# Nanobody edits against a DsrE/DsrF-like family protein

The target is a DsrE/DsrF-like family protein from Haloglomus.

Target sequence: MADVAIIIMAGLETEADHARLYNGLDAAVSLSESVTDNVRLVFDGAGVRWIPQLEDPDHEFHSLYREVADIAACEDCARNLGVADEVGEAEGVRILRTRDDYTSVISLVRDDYEVITY

Starting nanobody, numbered sequentially along the chain: QVQLVESGGGSVQAGGSLRLSCAASGYTSSINTMAWFRQAPGKGDERVAVIIVRSGRSNYADSVKGRFTISQDNAKNTVYLQMNSLKPEDTALYYCASWSREKKGPGKINWGQGTQVTVSS

The structures and the binding effects on this page are all model predictions, not measurements, so experiments might show something different.

Round 1. The edits were Arg57→Gln + Gly105→Tyr, one in CDR2 and one in CDR3, and the pair was far less likely to bind, by the model. In the parent, here the starting design, Arg57 packed on the target's Glu33 and formed a salt bridge with it, while the backbone of Gly105 hydrogen-bonded to the target's Arg94. The model found no reliable pose for the variant, so its new contacts are unknown. Gln is neutral and cannot replace the salt bridge, which may be part of the reason, but the two edits were not separated. The parent stayed.

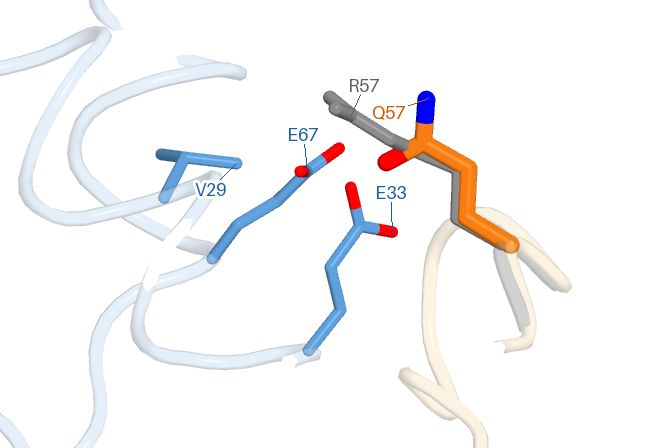
Arg57→Gln, with the old side chain in gray, the new one in orange and the target's Val29, Glu33 and Glu67 in blue; the variant is laid onto the earlier design's pose. The close-ups each come from a single predicted structure, whose polar contacts are dashed; only those that persist from model to model count as bonds in the text.

Round 2. Next came Ser100→His + Arg101→Leu, neighbors in CDR3. Predicted binding was much weaker, and the parent was kept. Ser100 had made only slight contact with the target's Ala69. Arg101 did far more: its side chain hydrogen-bonded to the backbone of the target's Tyr65, Val68 and Glu91, and it packed on Arg66, Ala69, Ile71 and Gly92. No dependable placement emerged for the variant. Leu cannot form hydrogen bonds through its side chain, so losing Arg101 probably mattered, though the His may have contributed.

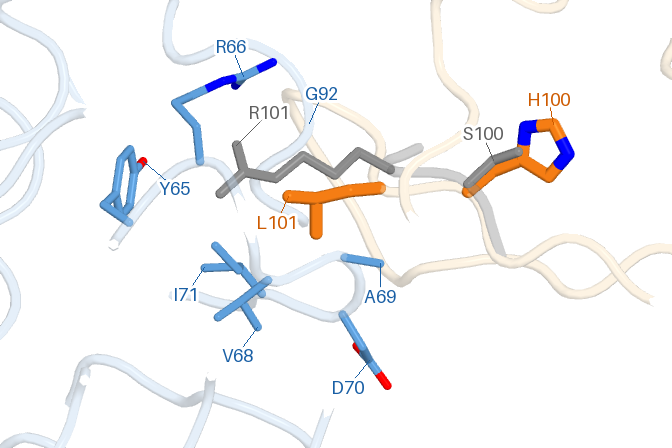
Ser100→His and Arg101→Leu, laid onto the earlier pose, near the target's Tyr65, Arg66, Val68, Ala69, Asp70, Ile71 and Gly92.

Round 3. A single CDR2 edit, Asn59→Glu, made the design far less likely to bind, by the model. In the parent, Asn59 sat at the edge of the interface, lightly touching the target's Glu33, Ser34 and Val35. With Glu in its place, the predicted complex was no longer well defined. The new negative charge would lie near the target's Glu33, and repulsion between the two is a likely reason. The edit was dropped.

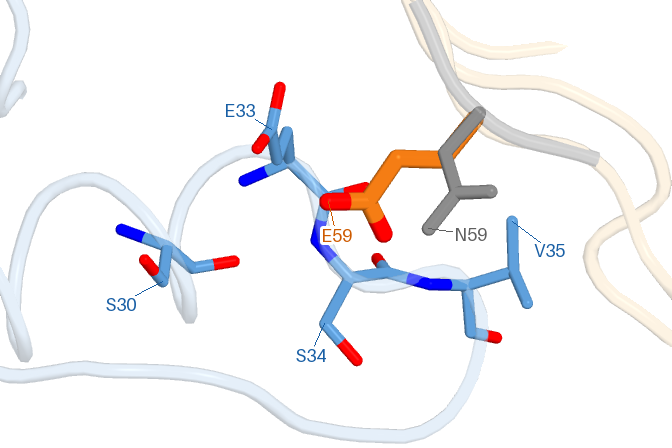
Asn59→Glu, laid onto the earlier pose, near the target's Ser30, Glu33, Ser34 and Val35.

Round 4. Thr33→Asp + Ser55→Arg changed one residue in CDR1 and one in CDR2. The result was much weaker predicted binding, and the parent carried on unchanged. Both original residues were small and made only light contact, Thr33 with the target's Ser32 and Ser55 with its Glu67. The model could not place the variant with any certainty. Asp33 would bring a negative charge toward a surface that already holds Glu33 and Glu67, which may have hurt, but the bulky Arg55 could equally be responsible.

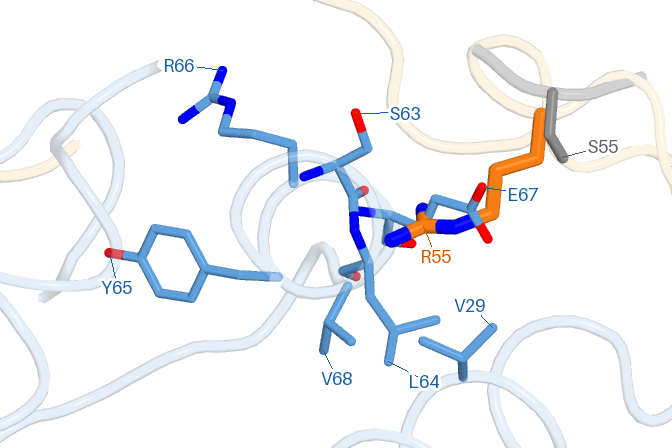
Ser55→Arg, laid onto the earlier pose, near the target's Val29, Ser63, Leu64, Tyr65, Arg66, Glu67 and Val68.

Round 5. Arg101→Glu + Pro106→Gly, both in CDR3, gave a design far less likely to bind, by the model. The parent's Arg101 held its network of hydrogen bonds to the target's backbone, and Pro106 packed on the target's Arg94. Neither set of contacts could be traced in the variant, which had no trustworthy pose. Glu reverses the charge at position 101 and is shorter than Arg, a plausible cause, although the loss of Pro106 was not tested separately here. The parent was retained.

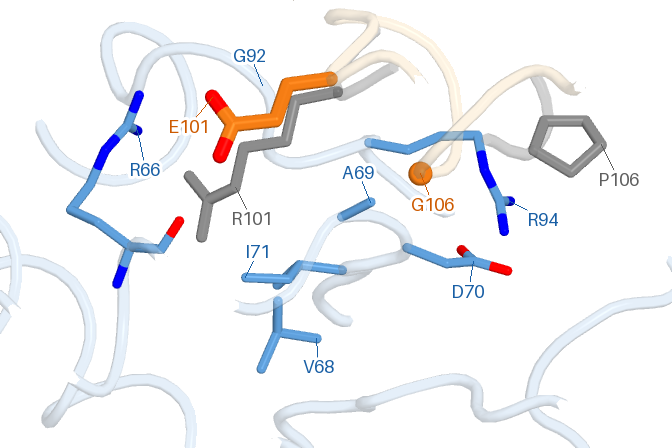
Arg101→Glu and Pro106→Gly, laid onto the earlier pose, near the target's Arg66, Val68, Ala69, Asp70, Ile71, Gly92 and Arg94.

Round 6. Ser58→Thr, a small change in CDR2, left predicted binding weaker, though the drop was not among the large ones. Ser58 had only grazed the target's Glu33. Thr keeps the hydroxyl and adds one methyl group, yet the variant's pose was too uncertain to read. The contacts do not explain the loss, and the parent kept its Ser.

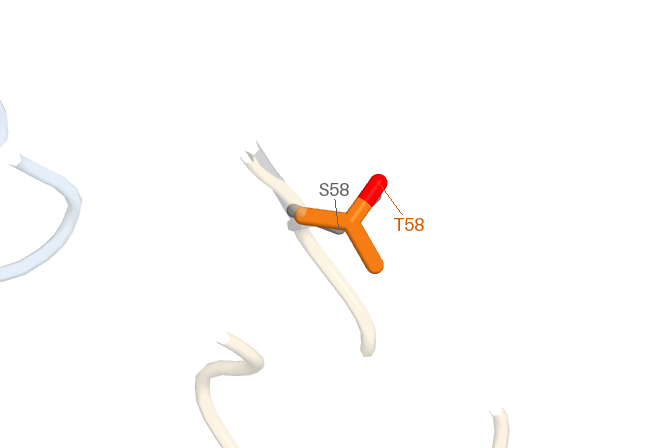
Ser58→Thr in CDR2, with no target residue close enough to be drawn.

Round 7. The edits Ile52→Leu + Arg54→Asn, both in CDR2, made the design far more likely to bind, by the model. Leu52 packed on the same target residues as Ile52 had: Ser32, Glu33 and Glu67. At position 54, Arg had packed on the target's Arg66 with the two like charges close together, whereas the side chain of Asn54 hydrogen-bonded to the backbone of Arg66. Easing that repulsion may have helped, but the edits came as a pair and neither can be credited alone. Both were carried forward into the new parent.

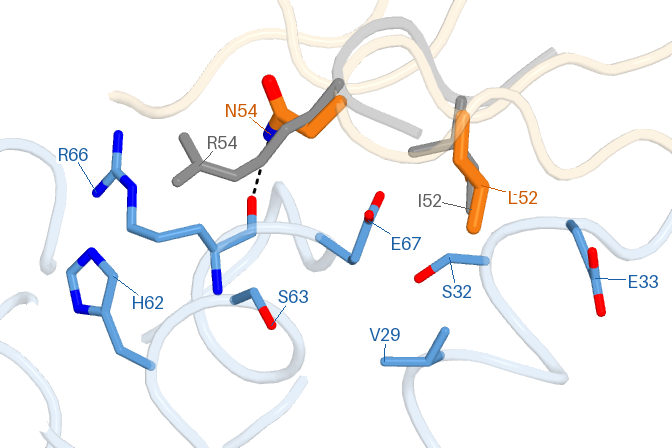
Ile52→Leu and Arg54→Asn, near the target's Val29, Ser32, Glu33, His62, Ser63, Arg66 and Glu67.

Round 8. Glu102→Asn in CDR3 left predicted binding essentially unchanged, so the parent stayed. Glu102 had lightly touched the target's Gly92, Val93 and Arg94; Asn102 made similarly light contact with Ala69, Gly92 and Arg94. Nearby, the side chain of the binder's Lys103 gained a hydrogen bond to the backbone of Val93. A residue with so little contact probably has little to lose, even when its charge is removed.

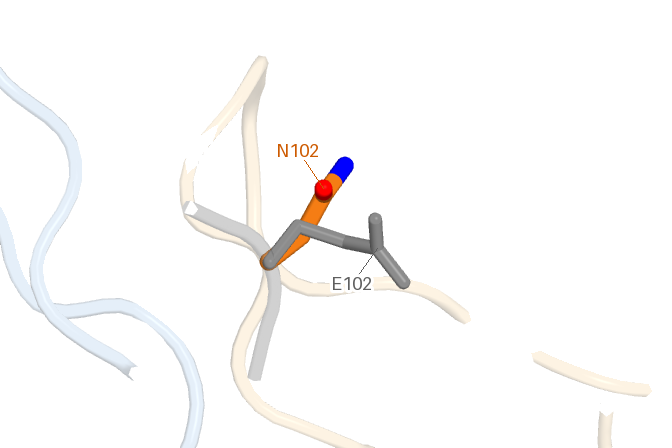
Glu102→Asn in CDR3, with no target residue close enough to be drawn.

Round 9. Arg57→Ser + Asn59→Thr altered two CDR2 positions together, and predicted binding became much weaker. In the parent, Arg57 formed its salt bridge with the target's Glu33, and the side chain of Asn59 hydrogen-bonded to the backbone of the same residue. The variant gave no clear pose. Ser is short and uncharged, so it could not keep the salt bridge, which likely counted against the pair; how much Thr59 added is unknown. Neither edit was kept.

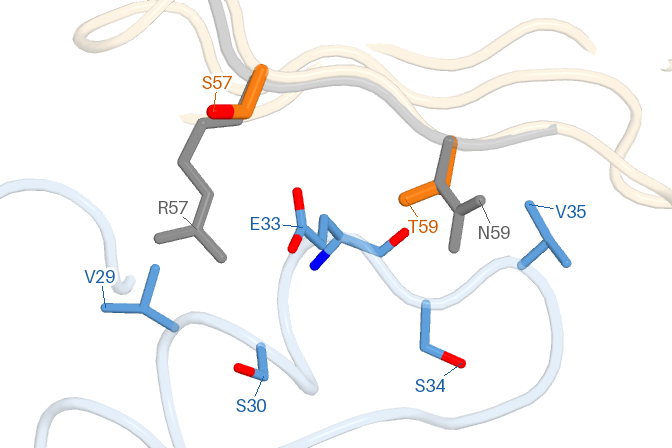
Arg57→Ser and Asn59→Thr, laid onto the earlier pose, near the target's Val29, Ser30, Glu33, Ser34 and Val35.

Round 10. Thr33→Leu + Leu52→Phe placed larger hydrophobic side chains in CDR1 and CDR2. By the model, the variant was far less likely to bind, and the parent held. Thr33 had lightly touched the target's Ser32 and Glu67, while Leu52 packed on Ser32, Glu33 and Glu67. No firm placement came out for the new pair. Added bulk where Leu52 already fitted is one possible reason, but the edits cannot be told apart.

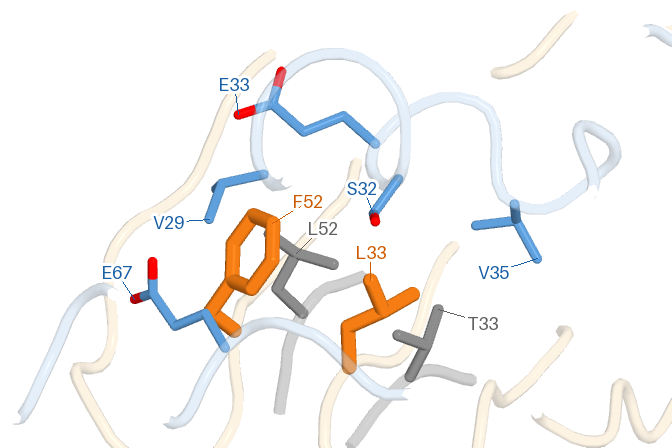
Thr33→Leu and Leu52→Phe, near the target's Val29, Ser32, Glu33, Val35 and Glu67.

Round 11. With Asn32→Lys + Arg101→Asp, in CDR1 and CDR3, predicted binding was much weaker. The parent's Asn32 packed on the target's Ala69, and its side chain hydrogen-bonded to the backbone of Arg66. Arg101 reached the backbone of Tyr65 and Val68 and packed on several neighbors. The model offered no convincing pose for the variant. Asp at 101 is short and carries the opposite charge, which probably cost a good deal, while Lys32 would add a positive charge near Arg66. The parent was unchanged.

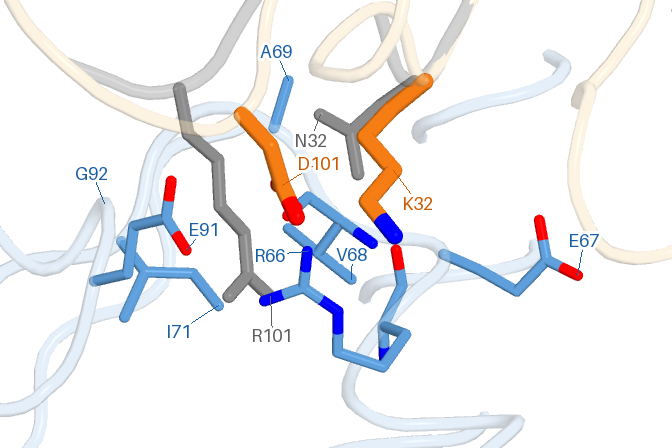
Asn32→Lys and Arg101→Asp, laid onto the earlier pose, near the target's Arg66, Glu67, Val68, Ala69, Ile71, Glu91 and Gly92.

Round 12. Arg57→Glu, tried alone in CDR2, made the nanobody far less likely to bind, by the model. Arg57 had packed on the target's Glu33 and paired with it in a salt bridge. The variant's pose was unresolved. Swapping Arg for Glu would turn an attraction between opposite charges into a repulsion between like ones, which fits the size of the loss. Arg57 stayed in the parent.

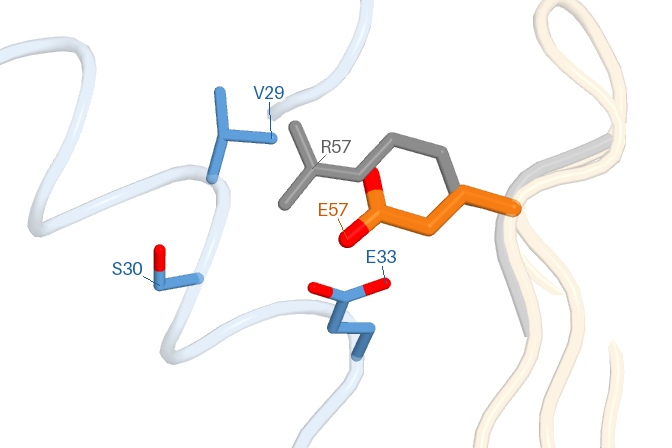
Arg57→Glu, laid onto the earlier pose, near the target's Val29, Ser30 and Glu33.

Round 13. Glu102→Ser in CDR3 brought no real change in predicted binding, and the parent was kept. Ser102 lightly touched the same target residues as Glu102 had, namely Gly92, Val93 and Arg94. The neighboring Lys103 packed on Gly88 and gained side-chain hydrogen bonds to the backbone of Val87 and Val93. Position 102 probably tolerates such swaps because its side chain does little at the interface. The extra Lys103 contacts did not show up as a gain.

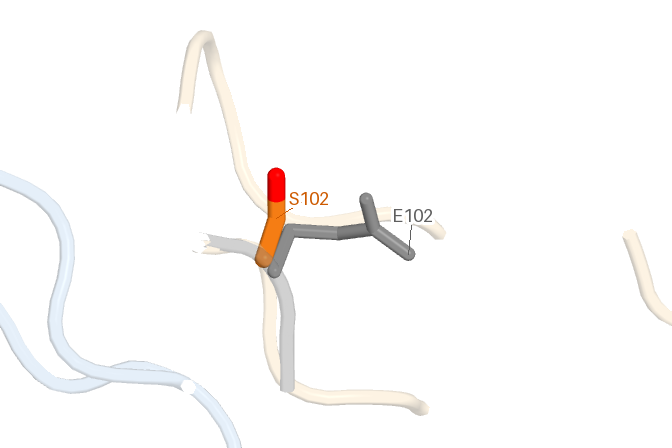
Glu102→Ser in CDR3, with no target residue close enough to be drawn.

Round 14. Trp99→Val + Lys103→Arg, both in CDR3, came out about level with the parent in predicted binding, so neither was adopted. Trp99 had only brushed the target's Ala69, and Val99 lightly touched Val35 and Ala69. Lys103 lost its hydrogen bond to the backbone of Gly88, and Arg103 had just a slight contact with Arg94. Elsewhere, Asn32 gained contacts with Glu67 and Val68, while Arg47 lost contacts with Ser34, Val35 and Asp37. These gains and losses may have offset each other.

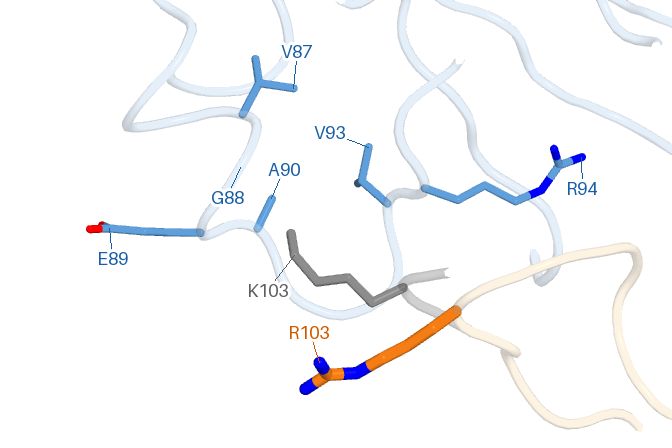
Lys103→Arg, near the target's Val87, Gly88, Glu89, Ala90, Val93 and Arg94.

Round 15. Arg101→Gln, alone in CDR3, gave much weaker predicted binding. This variant did have a readable pose. Gln101 packed only on the target's Gly92, whereas Arg101 had also packed on Arg66, Ala69 and Ile71 and hydrogen-bonded to the backbone of Tyr65 and Val68. Lys103 gained two hydrogen bonds, to Val93 and Ile95, without making up the difference. Gln is polar but shorter than Arg and uncharged, so it seems unable to do the same job. Arg101 remained.

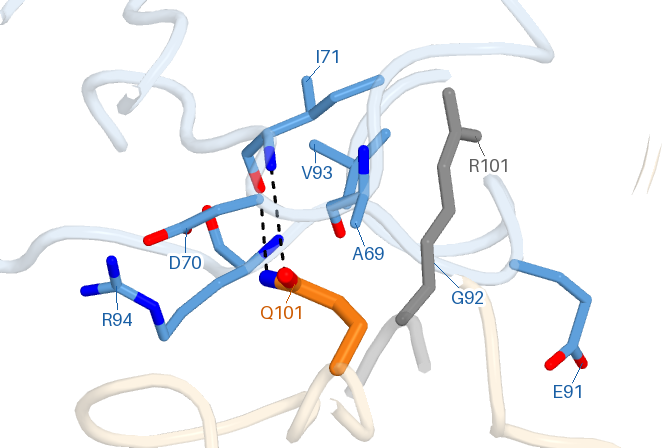
Arg101→Gln, near the target's Ala69, Asp70, Ile71, Glu91, Gly92, Val93 and Arg94.

Round 16. Ser100→Trp + Lys103→Phe put two large aromatic residues into CDR3, and the design was less likely to bind, by the model, a clear loss but not an extreme one. Trp100 found no lasting contact with the target. Phe103 packed on the target's Glu91 but gave up the hydrogen bond that Lys103 had made to the backbone of Gly88. An aromatic ring against a charged Glu may be a poor exchange, though Trp100 could also be at fault. The parent stayed as it was.

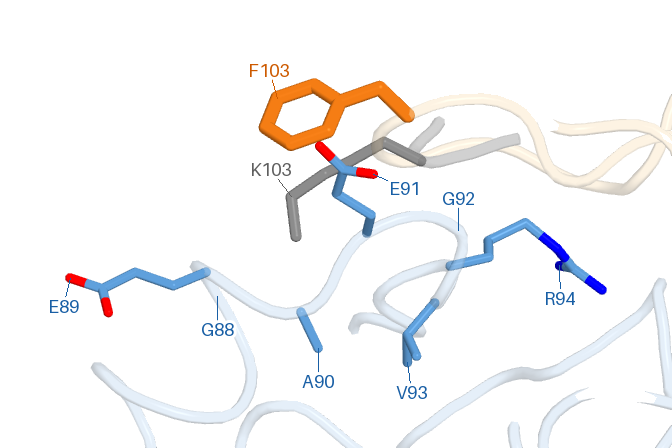
Lys103→Phe, near the target's Gly88, Glu89, Ala90, Glu91, Gly92, Val93 and Arg94.

Round 17. Asn54→Arg + Gly107→Ser, in CDR2 and CDR3, made predicted binding stronger. Arg54 again packed on the target's Arg66 with like charges close, and the hydrogen bond from Asn54 was lost. Ser107, where Gly had made no stable contact, packed on Ala69, hydrogen-bonded through its side chain to the backbone of Ala69 and Gly92, and paired backbone to backbone with Gly92. Those new polar contacts may account for the gain, but the pair was not split. Both edits entered the parent, returning position 54 to its starting residue.

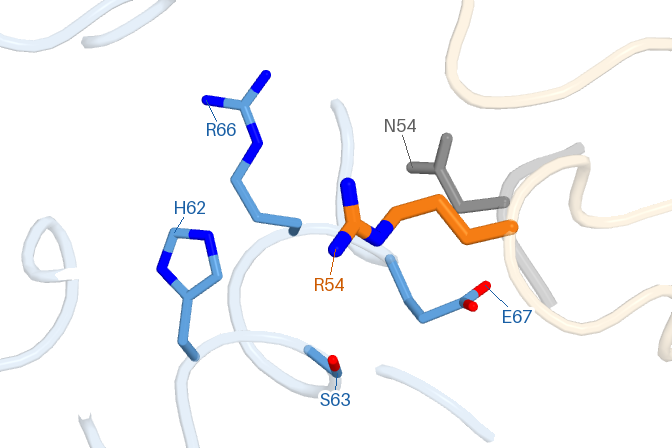
Asn54→Arg, near the target's His62, Ser63, Arg66 and Glu67.

Round 18. Asn32→Ile, a single CDR1 edit, left the design more likely to bind, by the model, and became part of the parent. Asn32 had hydrogen-bonded to the backbone of the target's Arg66 and packed on Ala69. Ile32 gave up that bond but packed on Glu67, Val68 and Ala69. Arg101 also shifted, gaining a hydrogen bond to Tyr65 while losing its packing on Arg66 and its bond to the backbone of Val68. A hydrophobic side chain probably suits the surface of Val68 and Ala69.

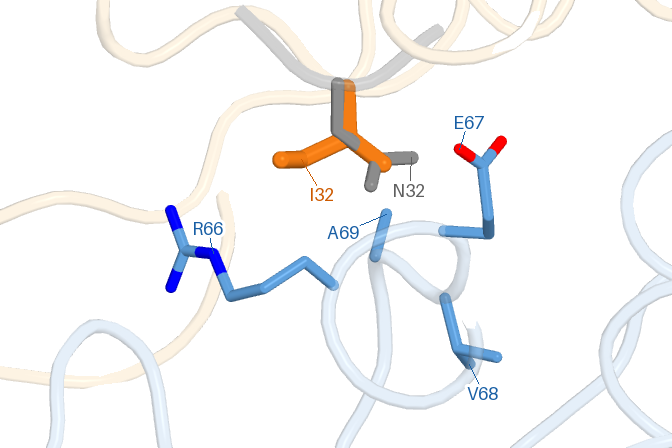
Asn32→Ile, near the target's Arg66, Glu67, Val68 and Ala69.

Round 19. Gly105→Gln + Pro106→Gln, side by side in CDR3, made no meaningful difference to predicted binding, and the parent was not replaced. Gly105 lost its backbone pairing with the target's Gly92, and Gln106 only skimmed Arg94, where Pro106 had packed. Arg101 lost its salt bridge with Glu55 but regained a bond to the backbone of Val68, and the binder's Tyr27 gained a hydrogen bond to Glu91. Losses and gains may roughly have balanced.

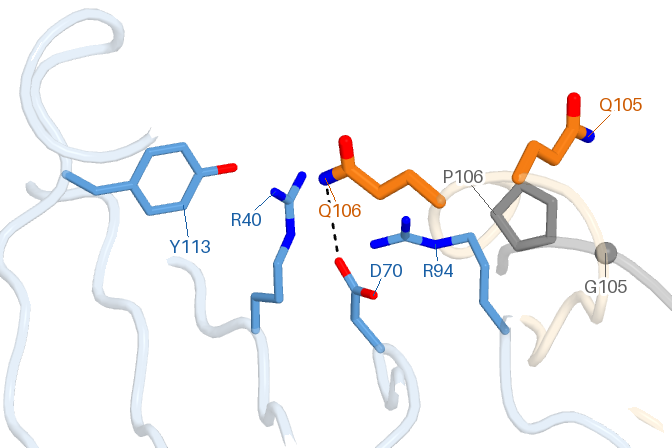
Gly105→Gln and Pro106→Gln, with the old binder laid onto the new pose, near the target's Arg40, Asp70, Arg94 and Tyr113.

The best design overall was the parent from round 18. It differs from the start by Asn32→Ile, Ile52→Leu and Gly107→Ser, and its predicted binding is far stronger than that of the starting nanobody.

Final sequence: QVQLVESGGGSVQAGGSLRLSCAASGYTSSIITMAWFRQAPGKGDERVAVILVRSGRSNYADSVKGRFTISQDNAKNTVYLQMNSLKPEDTALYYCASWSREKKGPSKINWGQGTQVTVSS

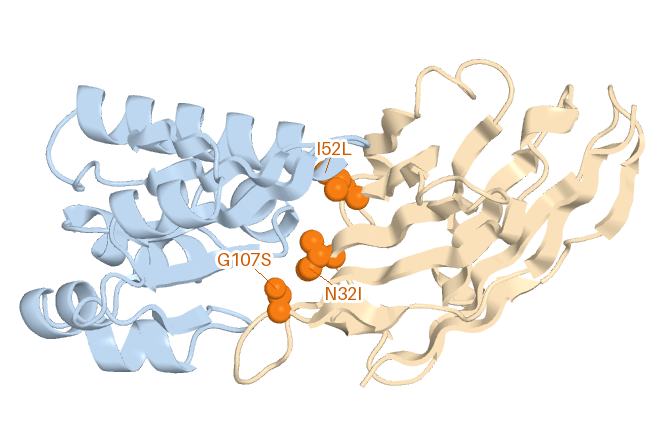
The whole final complex, with the target in pale blue, the binder in pale orange and the side chains that differ from the start as orange spheres.

What this target wants from a binder

The predictions favor keeping two arginines above all. Arg101 reaches the target's Glu55, Tyr65 and Glu91, and every replacement tried there weakened predicted binding greatly, including Gln on its own. Arg57 pairs with the target's Glu33, and Glu alone, or Gln or Ser with a partner edit, did just as badly.

Around them, the predictions favor a medium-sized hydrophobic side chain at position 32, where Ile packs on the target's Val68 and Ala69. Leu at 52 and Ser at 107 belong to the best design, but each arrived with a change at position 54, so their separate worth is unproven. Position 54 itself was Asn in one improved design and Arg in the next. Arg47 and Val50 also make steady contacts, with the region from Glu33 to Asn38, but were never varied.

What to avoid is mainly negative charge facing the target's Glu33, as the single Glu edits at 57 and 59 suggest. Large side chains at 52 and 100 did poorly too, though only in pairs. Even the slight Ser58→Thr edit cost something, for no visible reason. Freedom lies elsewhere in CDR3: Glu102 accepted Asn or Ser, and the paired edits at 99 and 103 (Val, Arg) and at 105 and 106 (both Gln) changed little.